The target was a cupin domain protein from Actinomycetes.

Target sequence: MSHTRIVVSSSQSTTPSERATGTFTGEAWRDGILGRQDGMSVADVHFSPCARTNWHTHEGGQLLFIRSGEGYVGDQHGGSRVVAGDVVWTPPGVRHWHGAAADRCMLHTAVSLLGVEWSDPVSDAEYTQGIEGSTTP

Starting binder sequence: MVTKEDFLKLVDEFKEKYGVYVKIFYGVAKSMDNLSPKTVEKLYKALVKFKEENKDVESEEEKGVAPKRLIKDLFDIIREEDLNR

All structures were computed, and so was every verdict on whether a mutation strengthened, weakened or preserved binding; nothing was measured.

## Step 1: Position 68

The first mutation was K to L at position 68, in the binder's fourth helix, where the lysine hydrogen-bonded to the backbone of target T15. The variant ranked far lower than the starting design, which remained the working design. No reliable binding arrangement emerged. Leucine has no side-chain hydrogen-bond donor, so the loss of a polar link to this target loop was a plausible cause.

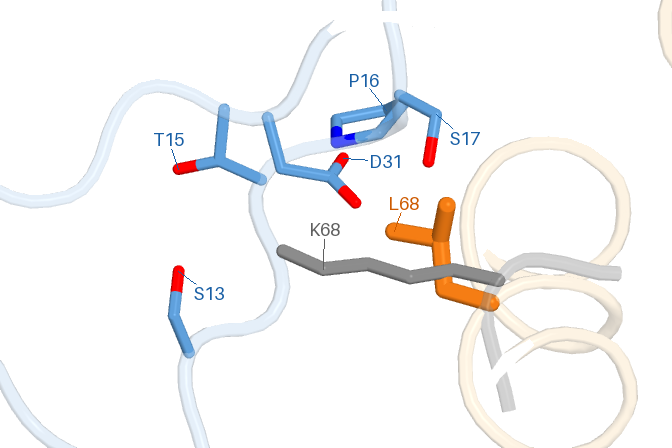
K to L at position 68, overlaid on the earlier pose near target T15 and D31, with the old side chain gray, the new one orange and target residues blue. These views use one predicted model apiece and draw its polar contacts as dashes; the discussion ignores those that don't recur across predictions.

## Step 2: Position 30

In the second helix, K30 rested against target P49, and this step changed K to F at position 30. Predicted affinity was essentially unchanged, and the lysine was kept. Phenylalanine lay against the same proline, suggesting that an aromatic ring offered little beyond the hydrocarbon stem of lysine.

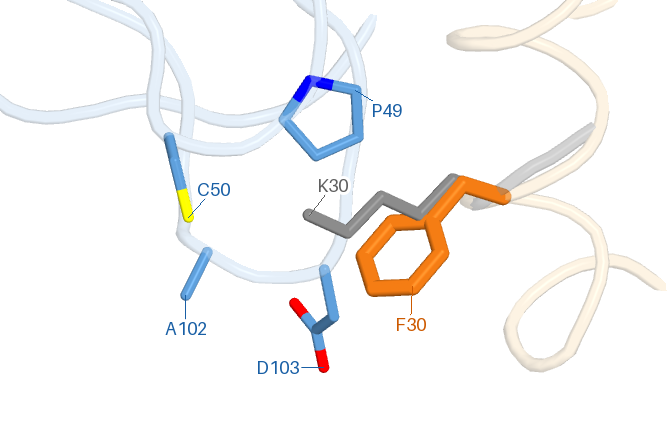
K to F at position 30, beside target P49, C50, A102 and D103.

## Step 3: Positions 30 and 79

K to R at position 30 was combined with R to M at position 79. While K30 touched target P49, R79 in the fourth helix lay along target R67 and S68. Its side chain hydrogen-bonded to the R67 backbone, and its own backbone to S68.

The pair was expected to reduce affinity sharply, and neither mutation was retained. R30 still met P49, and M79 kept the packing and the S68 bond but lost the bond to R67. That loss may have contributed, although the two mutations could not be judged separately.

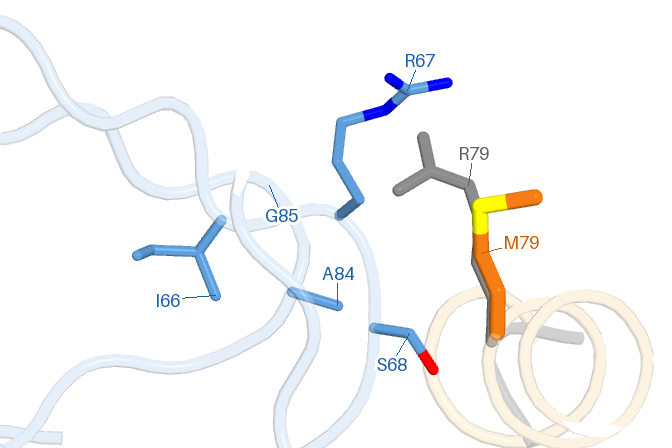
R to M at position 79, near target R67, S68 and A84.

## Step 4: Position 35

Next came L to Y at position 35, a binder loop residue that only grazed target R104. The variant ranked about level with the working design and was not adopted. Tyrosine made fuller contact with R104, but binder N34 lost its packing and a hydrogen bond with target D103. The gain and loss may have cancelled.

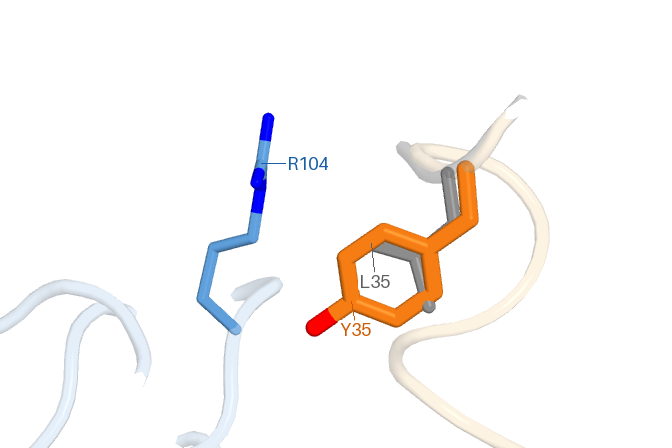
L to Y at position 35, next to target R104.

## Step 5: Position 28

V to L at position 28 enlarged a second-helix residue that had only slight contact with target C105. The modelled interface deteriorated greatly, so valine stayed.

Leucine did reach C105, but contacts shifted along the helix. Binder Y21 moved from target W29 to S17, binder I24 left target H46, and binder K23 traded packing against target R19 for a salt bridge with E27. The extra bulk probably pushed the helix off its aromatic partners.

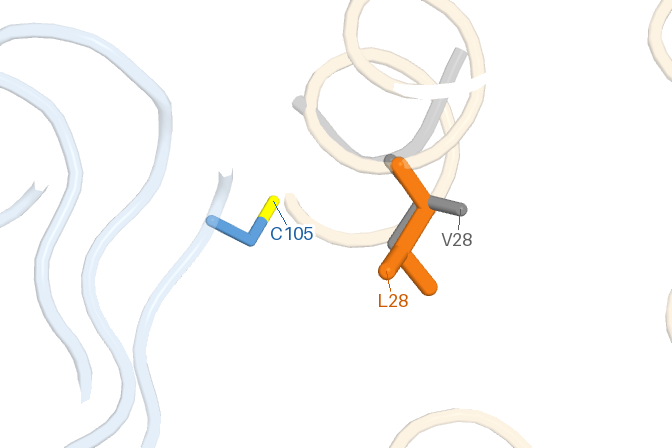
V to L at position 28, facing target C105.

## Step 6: Position 21

Y21, in the second helix, leaned on target W29. With Y to D at position 21, the binder was predicted to bind more weakly, and the mutation was dropped. Aspartate still touched W29 and formed a salt bridge with target R19, but binder V20, K23 and N34 lost packing against target W29, R19 and D103, respectively. A new charge pair apparently did not replace a broad ring beside the tryptophan.

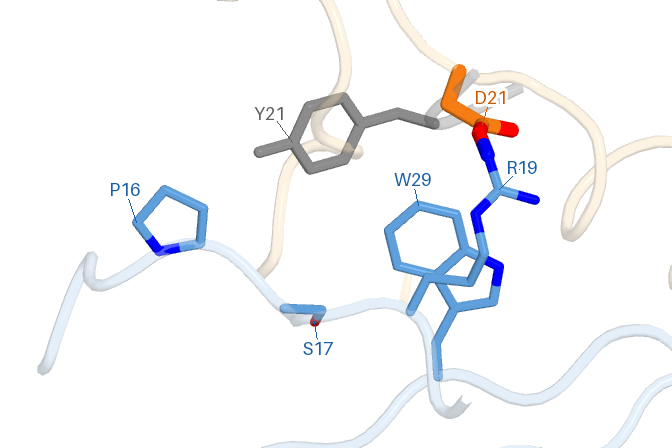
Y to D at position 21, near target R19 and W29.

## Step 7: Positions 24 and 27

This step made two mutations in the second helix, I to D at position 24 and G to L at position 27. The isoleucine sat against target W29 and H46, while the glycine skimmed target S48, P49 and C105.

The variant underperformed badly in silico and was discarded. The prediction could not place it on the target with confidence. Putting a charge at a hydrophobic contact or crowding a close approach could each have been responsible.

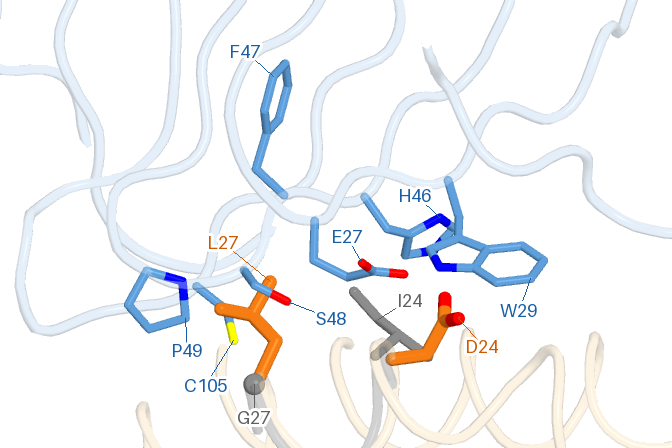
I to D at position 24 and G to L at position 27, superimposed on the earlier pose near target W29, H46, S48, P49 and C105.

## Step 8: Position 79

R to W at position 79 replaced the arginine that packed and hydrogen-bonded along target R67 and S68. The variant ranked far lower, leaving the working design unchanged. Tryptophan touched both residues, but both hydrogen bonds disappeared, including the one from the binder's backbone. A rigid, bulky ring seemed poorly suited to following this target strand.

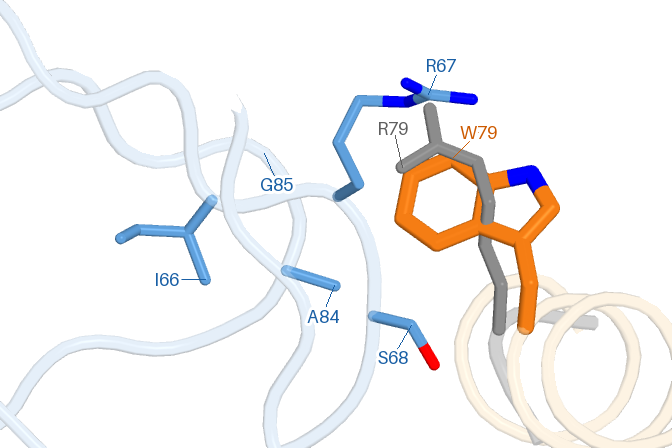
R to W at position 79, alongside target R67 and S68.

## Step 9: Position 71

I71, in the fourth helix, contacted target H46. The mutation I to R at position 71 was expected to enhance affinity, and this variant became the working design.

Arginine kept the H46 contact, hydrogen-bonded to target S17 and H46, and formed a salt bridge with target D31. Its long stem probably preserved packing while its charged tip reached polar partners that isoleucine could not use. Elsewhere, binder K23 paired with target E27, and binder K30 and S31 bonded to the target backbone at A102 and C105, although some packing was lost.

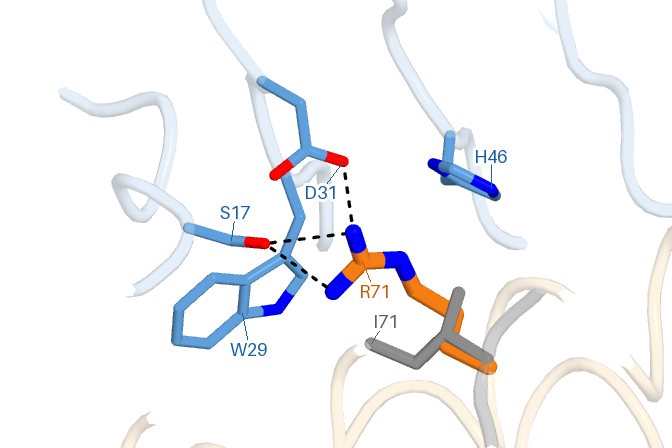
I to R at position 71, among target S17, W29, D31 and H46.

## Step 10: Position 35

L to I at position 35 altered the branching of the loop residue at the fringe of target R104. The variant underperformed the working design in silico, so leucine remained. Isoleucine was just as marginal a contact. Binder K30 lost its bond to target A102, while binder S31 and K68 gained contacts, so the interface gave no clear explanation.

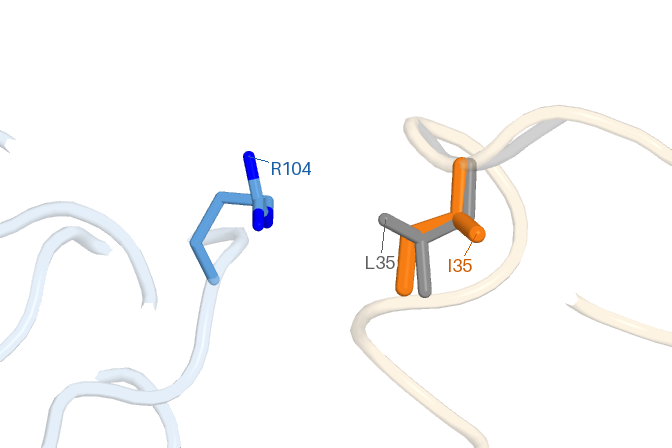
L to I at position 35, near target R104.

## Step 11: Position 75

F75, in the fourth helix, nestled among target H46, S68, C105, M106 and L107, and its backbone hydrogen-bonded to S68. After F to N at position 75, the binder was predicted to bind far more weakly, and the mutation was rejected. No dependable model of the complex was obtained. Small, polar asparagine presumably could not fill the largely nonpolar site that held the ring.

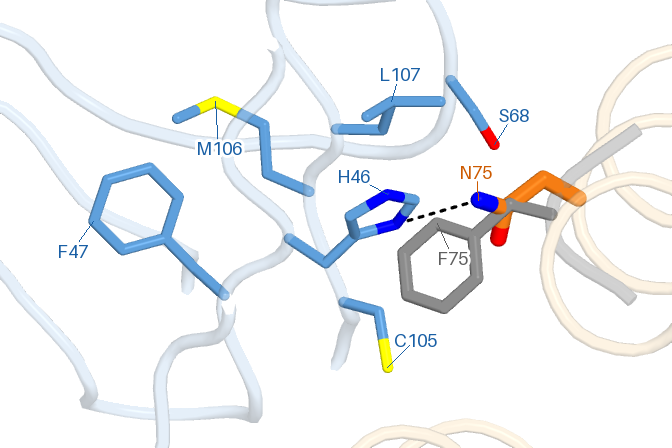
F to N at position 75, with target H46, S68, C105, M106 and L107.

## Step 12: Position 79

This step changed R to S at position 79. Besides its packing and hydrogen bonds with target R67 and S68, the arginine now held its charge close to the like charge of R67.

The modelled interface deteriorated, and arginine was kept. Serine removed the charge conflict and preserved both hydrogen bonds, but no longer packed against R67. Taken with the methionine and tryptophan variants, this suggested that the site favored length and hydrogen bonding together.

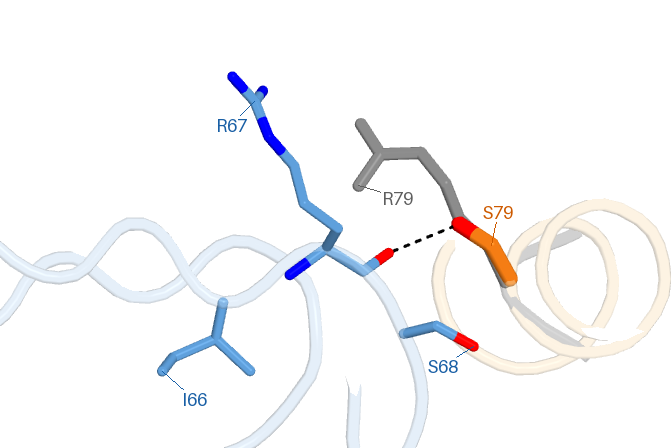
R to S at position 79, beside target I66, R67 and S68.

## Step 13: Positions 23 and 72

K to L at position 23 was paired with K to Y at position 72. In the second helix, K23 formed a salt bridge with target E27 but lay near positively charged target R19. In the fourth, K72 only brushed target D31 and H46.

The double mutant outperformed the working design in silico and replaced it. Y72 settled against target D44 and H46 and hydrogen-bonded to D44, and binder K68 gained packing against target D31. L23 made little contact, giving up both the salt bridge and the repulsion. The tyrosine's contacts or the relief near R19 could have helped, but neither mutation was tested alone.

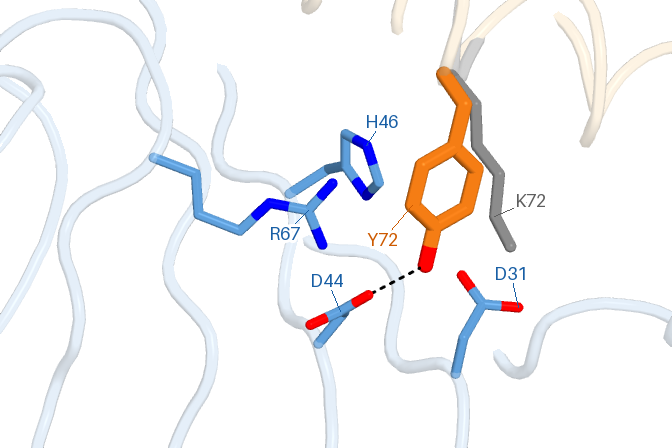
K to Y at position 72, near target D31, D44 and H46.

## Step 14: Position 27

G to A at position 27 added a methyl group where the second helix passed close to target S48, P49 and C105. The variant ranked lower, and glycine was retained. Alanine touched S48, while binder Y21 and I24 gained contacts with target P16 and E27. These gains did not explain the result, though even a methyl may have disturbed the fit.

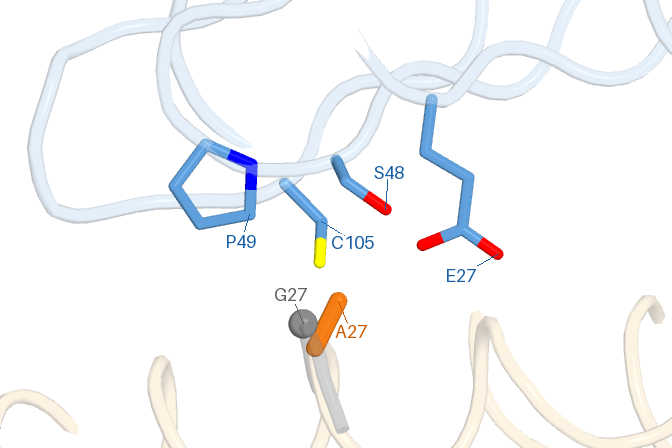
G to A at position 27, facing target S48, P49 and C105.

## Step 15: Positions 68 and 76

Two fourth-helix mutations were made together, K to G at position 68 and D to I at position 76. By now K68 hydrogen-bonded to target S13 and the T15 backbone, and both packed and formed a salt bridge with target D31. D76 made only light contact with target R67.

The pair was expected to reduce affinity greatly and was set aside. The binder's placement became too uncertain to read contacts from. Losing the lysine's polar network was a likely cause, consistent with step 1, but a contribution from position 76 could not be excluded.

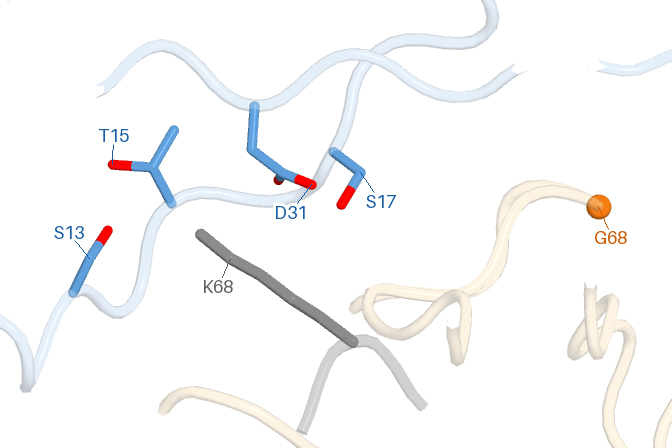
K to G at position 68, mapped onto the earlier pose near target S13, T15 and D31.

## Step 16: Position 34

N34, in the second helix, hydrogen-bonded to the side chain and backbone of target D103 and rested against R104. With N to K at position 34, the binder was predicted to bind more tightly, and the mutation joined the working design. Lysine exchanged those hydrogen bonds for a salt bridge with D103 and lay against both residues, while binder L23 drew closer to target E27. A long, positive side chain probably complemented this acidic loop position better.

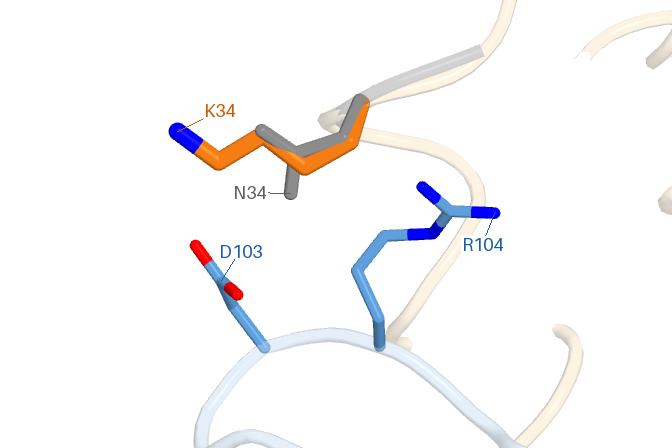
N to K at position 34, beside target D103 and R104.

## The final design and the target's preferences

The best design carried four mutations: K to L at position 23, N to K at position 34, I to R at position 71 and K to Y at position 72. It ranked far higher than the start, with a confidently modelled interface.

Final binder sequence: MVTKEDFLKLVDEFKEKYGVYVLIFYGVAKSMDKLSPKTVEKLYKALVKFKEENKDVESEEEKGVAPKRLRYDLFDIIREEDLNR

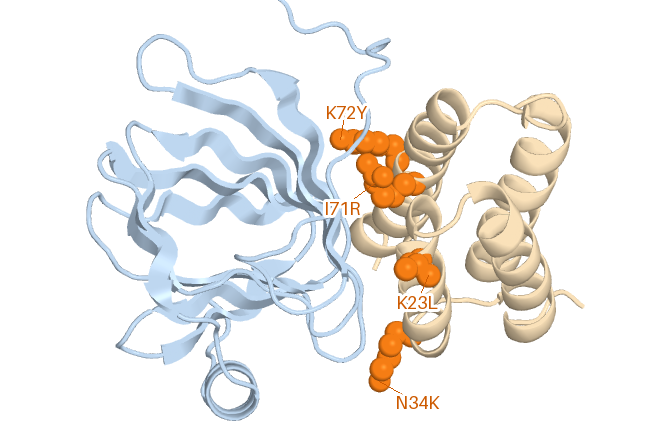
The whole final complex, with the target pale blue, the binder pale orange and the side chains that differ from the start as orange spheres.

The predictions favored hydrophobic contacts surrounded by well-placed polar groups. Binder F75 supplied an aromatic ring for the site around target H46, C105, M106 and L107, while binder V20, Y21 and I24 covered target W29. Long, positive side chains suited binder positions 68 and 71, near target D31, and position 34, near target D103. Binder R79 offered both reach and hydrogen bonding along target R67 and S68. Tyrosine at position 72, reaching target D44, was favored in combination with leucine at position 23.

The predictions argued against small polar replacements for the rings at positions 21 and 75, against removing K68 or R79, and against extra bulk at positions 27 and 28. Larger rings at positions 30 and 35 brought no benefit. An added contact or salt bridge did not by itself raise predicted affinity, particularly when it came at the expense of existing packing.